# Reading a nanobody interface with FliS

The target is FliS, a bacterial flagellar secretion chaperone, and the binder is a 112-residue nanobody. All structures and binding effects here are predicted by computation, not measured in a laboratory.

Target sequence: MYKNSAASNYTTTSVSTADQGRLILICYDVAIKSCTMAKEFVQQKKHVERSKSLYKAQDAVTELMVALNMNKGGVIAKRLYSLYDYFNWRLSEANIKQDTRMIDEVLLHLKSLREAWVIAIDKVKKEKFDQAAPVQTLSFGLVG

Starting binder: EVQLVESGGGLVQAGGSLRLSCVASGIILSPFFTAWYRQPPGNERDWVATILLGLTLYADSVKGRFTVSRDNAKNTLYLQMNSLEPEDTATYYCWDLDNAIWGQGTLVTVSS

The two are predicted to dock like this:
């Protein structure tokens, strides 16, 4: 029995893709905010709060690592995985050394990557919008 | 066979300039992420500058004084260092994400 899954797949894919993009940006925002807070706690010498903030940042980065599709993402997924793994290692070092420069290193890279994801997510939205634009409008406009 | 080789270090007076080079052999420098780090005497490696997806990022301590760039035809990463300060004294390393390798480093000494 054939199902017309094309419309269903598009609707499900559109909701899932939008939710995935939003989830990615939320993870970046949690990581960035947690790193920013950890810097403040280092300066205030609030050691428990520093560690909790850095663990939260690392958890958010780990969520990004787990979300990668290594089978379909190819070289880009492998590169992101390696970079996220490096960030988590660096944040552990920052916690041990209580070093805001190591936190700033990760923070600046996360901000740059977040910006790249915003652009990529917006490009996907525009492509879906352009493909959904009525092709028949162009056909009706062509009188010859 | 796979290696990164830094060069261009040396002794320079405060306020001077140096240009460091990192030449990759046996690999192509990552088009995704390549970076400069430095290790001051007796301290841990400290991040200096990155090229990430064609964008340049700098540590606050070097922003405005250092410029990172690359020449893909020469498979080389550069660090132009201007207005050098004694605090810039360190061994400078390049790092390539794709192969997770470091160079052997080049020593920069800035005298006051």
């Amino acid at each position: 029995m054939y199902k017309n899954s094309a419309a269903s797949n598009y609707t499900t894919t559109s909701v899932s893709t939008a939710d995935q993009g939003r989830l990615i940006l939320i993870c970046y925002d949690v990581a960035i905010k947690s790193c920013t807070m950890a810097k403040e706690f280092v300066q205030q010498k609030k050691h428990v709060e520093r560690s909790k903030s850095l663990y939260k940042a690392q958890d958010a980065v780990t969520e990004l690592m787990v979300a990668l599709n290594m089978n379909k993402g190819g070289v880009i997924a492998k590169r992101l995985y390696s970079l996220y793994d490096y960030f988590n290692w660096r944040l552990s070092e920052a916690n041990i050394k209580q070093d805001t420069r190591m936190i700033d290193e990760v923070l600046l890279h996360l901000k740059s990557l977040r910006e790249a994801w915003v652009i990529a997510i917006d490009k996907v939205k525009k492509e879906k919008f352009d493909q959904a634009a009525p092709v028949q409008t162009l056909s009706f406009g062509l009188v010859g | 066979e796979v290696q990164l080789v830094e060069s261009g270090g040396g002794l320079v007076q405060a306020g001077g300039s140096l240009r460091l080079s990192c030449v990759a052999s046996g690999i192509i420098l990552s088009p995704f992420f390549t970076a400069w780090y430095r290790q001051p005497p007796g301290n841990e490696r400290d991040w200096v500058a990155t090229i990430l997806l064609g964008l340049t990022l700098y540590a606050d301590s070097v922003k405005g004084r250092f410029t990172v760039s690359r020449d893909n035809a020469k498979n080389t990463l550069y660090l132009q260092m201007n207005s050098l300060e004694p605090e810039d004294t360190a061994t400078y390393y390049c790092w390539d994400l794709d192969n997770a390798i470091w160079g052997q480093g080049t020593l920069v000494t800035v005298s006051s």

Numbering runs sequentially along each chain, without an antibody scheme.

The binder lies against FliS helices. Its CDR1 residues Pro31, Phe32 and Phe33 and CDR3 residues Leu97 and Asp98 gather around target Arg79 and Leu83. In CDR2, Thr50, Leu52 and Leu57 cover target His109, Ser112 and Leu113. The framework also participates: Tyr37 hydrogen-bonds to target Tyr86 and Glu105, Trp47 packs nearby, and Glu44 and Asp46 form salt bridges with target Lys97 and Arg101.

Each mutant is compared with the parent sequence, the best binder so far.

## 1. Phe33→Met and Asp98→Glu

Phe33 packs against target Leu83 and His109, while Asp98 forms a salt bridge with target Arg79. My read on this pair is a probable large loss in affinity, so the parent stays.

Glu98 keeps the bridge, but Met33 reaches only Leu83. Losing the aromatic contact with His109 may matter, though neither mutation is tested alone.

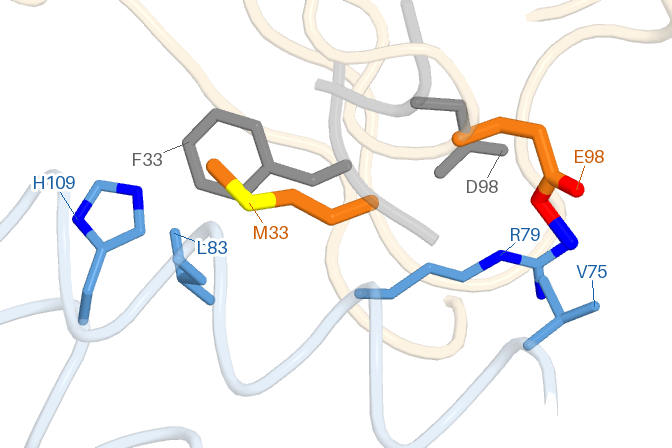
Phe33→Met and Asp98→Glu near target Arg79, Leu83 and His109, with old side chains gray, new ones orange and target residues blue. Here and below, any dashes link polar atoms that lie close in one sampled model; some don't hold up in repeat predictions, and the text doesn't count them.

## 2. Leu53→Asn

Leu53, in CDR2, only grazes target Ala116. This mutation is predicted to make the nanobody bind much worse, and it is set aside.

The mutant has no reliable docked position. So light an original contact does not explain the loss.

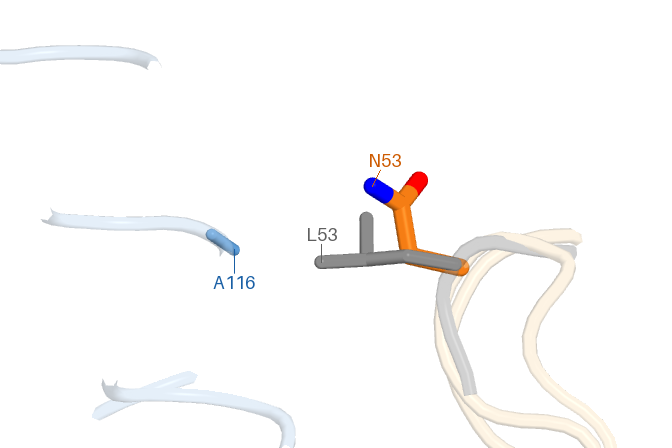
Leu53→Asn beside target Ala116, overlaid on the parent's pose.

## 3. Leu52→Ala and Leu97→Phe

Leu52 rests on target Leu113, and Leu97 on target Arg79, Ser82 and Leu83. When both change, what follows is severe predicted impairment of binding. The parent remains.

No dependable pose emerges. Alanine may leave a gap, or phenylalanine may crowd the helix.

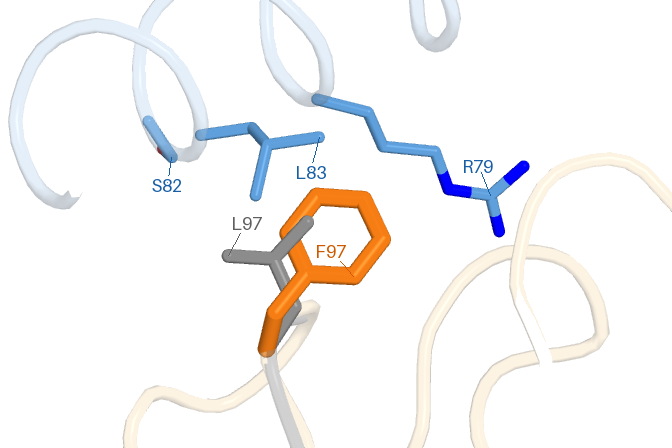
Leu97→Phe near target Arg79, Ser82 and Leu83, overlaid on the parent's pose.

## 4. Leu52→Phe

Here only the leucine against target Leu113 changes. With phenylalanine engineered in, FliS is expected to find the binder a far looser partner, so leucine stays.

The docking is again uncertain. Both side chains are hydrophobic, which suggests that size and shape matter here too.

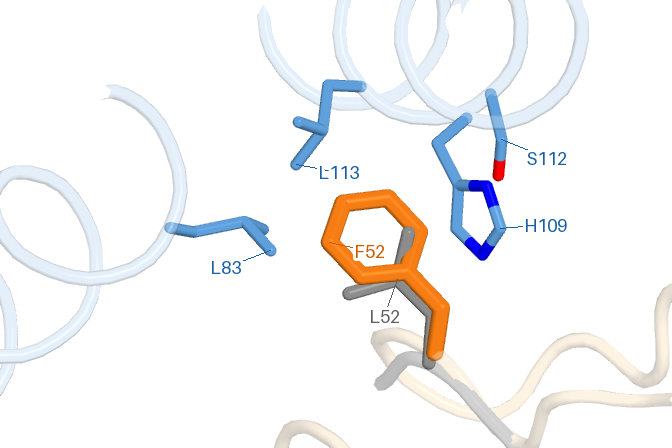
Leu52→Phe among target Leu83, His109, Ser112 and Leu113, overlaid on the parent's pose.

## 5. Pro31→Asp and Leu57→Val

Pro31 packs against target Arg79, and Leu57 against target His109 and Ser112. With these mutations, predicted binding weakens sharply, and neither is kept.

The binder adopts a different pose. Asp31 has no stable target contact, despite the possibility of pairing with arginine, and Val57 meets target Glu115, Ala116 and Ile119. Losing proline's rigidity or leucine's reach could unsettle the original arrangement.

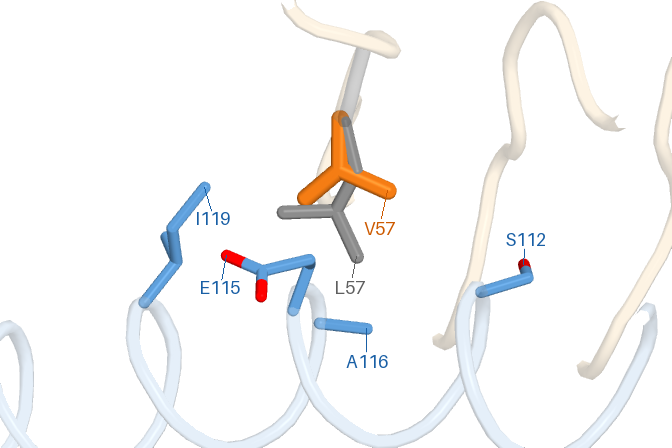
Leu57→Val near target Ser112, Glu115, Ala116 and Ile119, with the old binder overlaid on the new pose.

## 6. Leu52→Asp and Leu97→Pro

These leucines cover target Leu113 and the Arg79–Leu83 stretch, respectively. For this mutant, the modelled interface binds far worse, leaving the parent in place.

Its position on FliS is unresolved. Burying aspartate beside a leucine would be costly, and proline could distort CDR3.

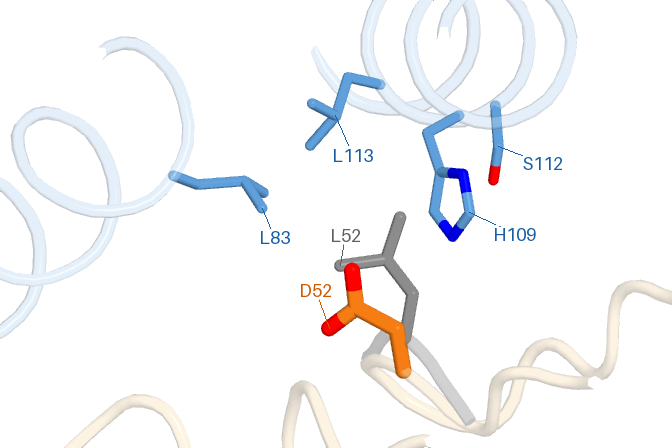
Leu52→Asp among target Leu83, His109, Ser112 and Leu113, overlaid on the parent's pose.

## 7. Leu97→Phe and Asp98→Glu

Both CDR3 residues touch target Arg79, and Leu97 also meets target Ser82 and Leu83. I read this combination as a probable steep drop in affinity, and it is discarded.

No trustworthy pose is found. Enlarging two neighbours may overfill the space along the helix.

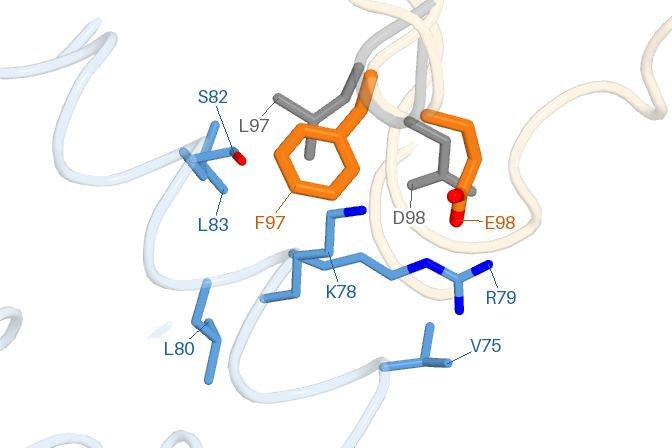
Leu97→Phe and Asp98→Glu near target Arg79, Ser82 and Leu83, overlaid on the parent's pose.

## 8. Ser30→Lys and Leu57→Phe

Ser30, in CDR1, brushes target Arg79, while Leu57 lies on target His109 and Ser112. The pair makes the nanobody bind much worse in the prediction, so the parent stands.

The binder cannot be placed with confidence. Lysine might repel Arg79, or the ring might fit poorly.

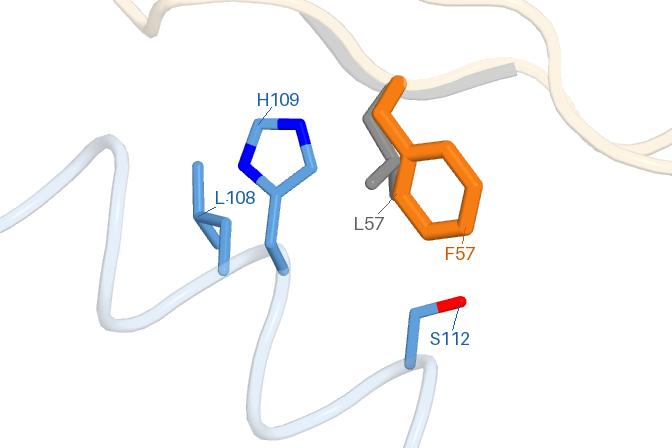
Leu57→Phe near target Leu108, His109 and Ser112, overlaid on the parent's pose.

## 9. Ser30→Ile

This mutation changes only the serine at the edge of target Arg79. The computed consequence is greatly impaired binding, and serine is retained.

The pose is unreliable. The faint original contact explains little, though a bulky, branched residue could alter CDR1's shape.

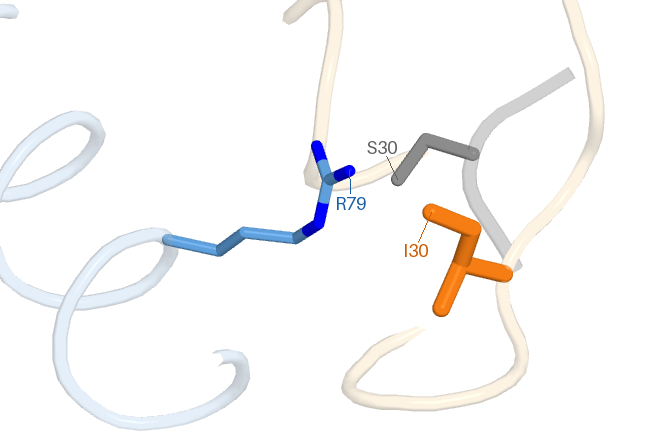
Ser30→Ile beside target Arg79.

## 10. Ala100→Lys

Ala100, in CDR3, makes no consistent target contact. Given lysine here, the binder is expected to be a tighter partner for FliS, and this mutant becomes the parent sequence.

Lys100 just reaches target Ser82, while binder Leu97 loses its packing on target Arg79. These contacts do not account for the gain; an indirect effect on the loop is possible.

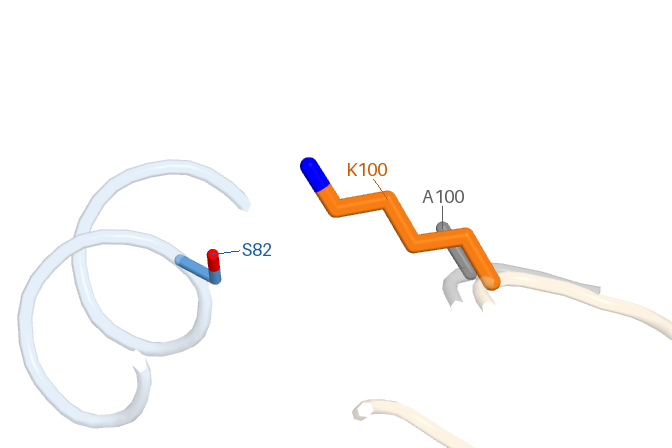
Ala100→Lys beside target Ser82.

## 11. Leu53→Asn and Leu55→Lys

In the current parent, Leu53 packs against Phe140 in a target loop, and Leu55, also in CDR2, skims target Ser112. With both mutations, predicted binding improves, and both join Lys100 in the parent sequence.

Asn53 packs on target Leu142 and hydrogen-bonds to the backbone of target Val143. Lys55 forms a salt bridge with target Glu115. Binder Phe32 trades target Leu80 for Leu142, and binder Leu97 regains target Arg79.

Matched polar partners plausibly help. Yet Leu53→Asn alone fared badly in mutant 2, so it may depend on Lys55, Lys100 or both, and its own contribution is unknown.

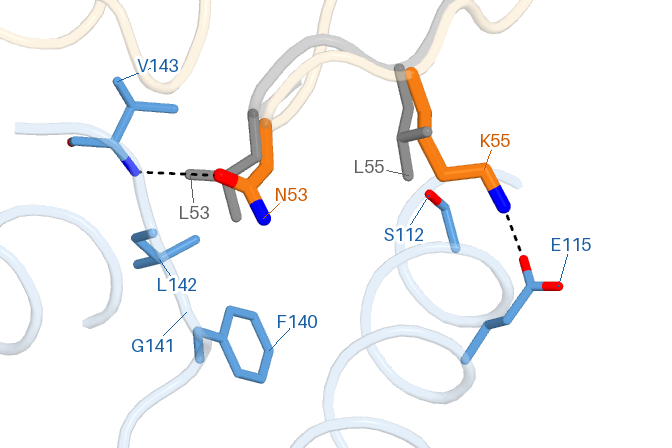
Leu53→Asn and Leu55→Lys near target Glu115, Phe140, Leu142 and Val143.

## 12. Leu57→Phe and Leu97→Ala

Leu57 contacts target His109 and Ser112, while Leu97 spans target Arg79, Ser82 and Leu83. This mutant's interface is computed to bind far worse, so both leucines stay.

Phe57 keeps the same partners, but Ala97 manages only a faint touch on Ser82. The backbone hydrogen bond between binder Arg45 and target Arg90 also disappears. Lost packing at position 97 is a likely contributor, although Phe57 may share responsibility.

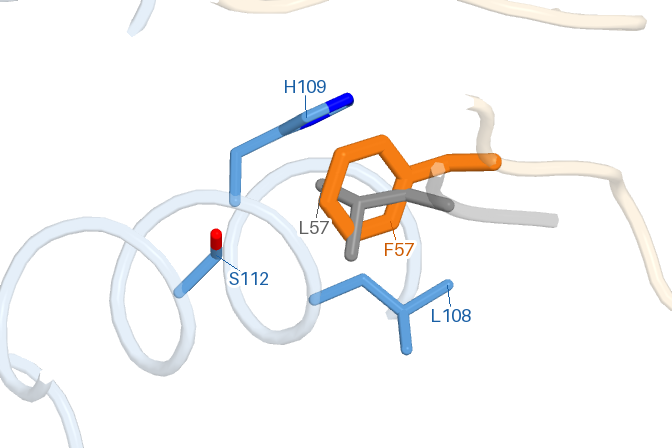
Leu57→Phe near target Leu108, His109 and Ser112.

## 13. Thr50→Leu and Leu52→Gly

Thr50 packs against and hydrogen-bonds to target His109, and Leu52 covers target Leu113. My reading is a probable large loss of affinity, and the parent is unchanged.

No convincing pose results. Leucine lacks threonine's hydroxyl and glycine offers no side chain, so both anchors may be compromised.

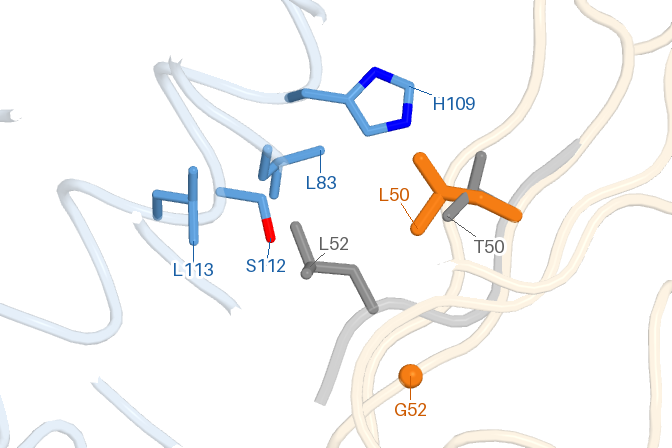
Thr50→Leu and Leu52→Gly near target Leu83, His109, Ser112 and Leu113, overlaid on the parent's pose.

## 14. Leu52→Arg

The leucine packed on target Leu113 now becomes long and positively charged. This is predicted to make the nanobody bind much worse, and it is not adopted.

Arg52 packs on target Leu83 and Leu113 and hydrogen-bonds to target His109 and Ser112. Binder Phe33 and Trp95 gain packing on target Tyr86, and binder Asn53 on target Gly144. Meanwhile, binder Pro31, Phe32 and Tyr37 lose packing on target Arg79, Leu142 and Glu105, respectively. The extra contacts may not repay the cost of burying a bulky charge.

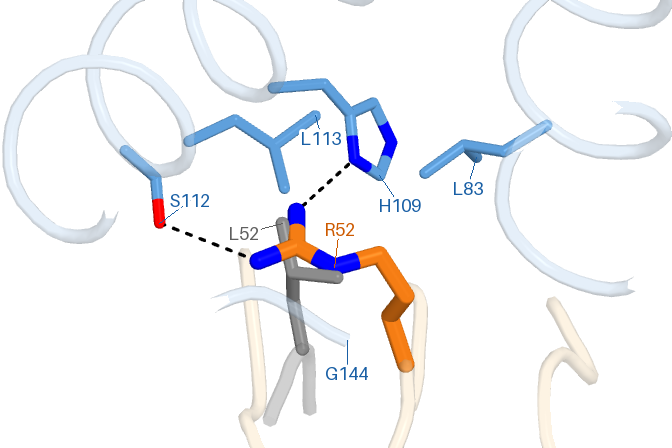
Leu52→Arg among target Leu83, His109, Ser112 and Leu113.

## 15. Phe32→Ser

Phe32 packs against target Arg79, Leu83 and Leu142. Replacing it brings a large predicted impairment of binding, so phenylalanine stays.

Ser32 hydrogen-bonds to Arg79 and still touches Leu142, but loses Leu83. One hydrogen bond probably cannot replace the ring's broad hydrophobic surface.

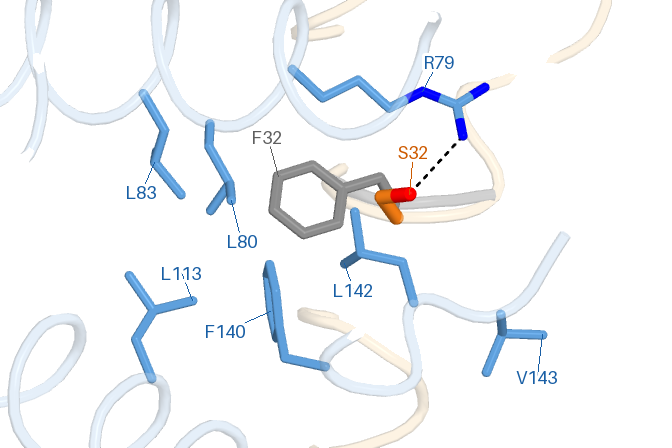
Phe32→Ser near target Arg79, Leu83 and Leu142.

## What FliS wants from a binder

The best design is mutant 11, carrying Leu53→Asn, Leu55→Lys and Ala100→Lys. Its interface is confidently modelled, and it is predicted to bind far better than the start.

Final binder: EVQLVESGGGLVQAGGSLRLSCVASGIILSPFFTAWYRQPPGNERDWVATILNGKTLYADSVKGRFTVSRDNAKNTLYLQMNSLEPEDTATYYCWDLDNKIWGQGTLVTVSS

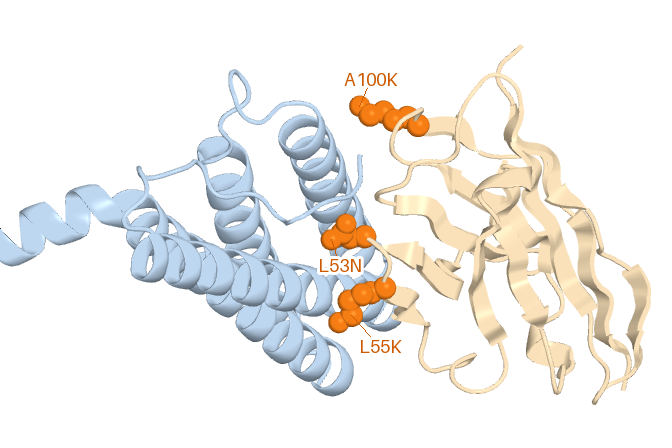
The final complex, with FliS pale blue, the binder pale orange and side chains that differ from the start as orange spheres.

The predictions favor a closely fitted hydrophobic centre: binder Phe32 on target Leu83, and binder Leu52 on target Leu113. They also favor keeping binder Phe33, Thr50 and Leu57 around target His109, and binder Pro31, Leu97 and Asp98 around target Arg79, although these were only changed in pairs. The framework contacts persist but are untested.

Around that centre, the favored binder combines Asn53 against the target loop backbone, Lys55 opposite target Glu115, and Lys100 near target Ser82.

The predictions argue against shrinking Phe32, putting bulk or charge at binder position 52, enlarging Ser30, or introducing Asn53 without the accompanying lysines.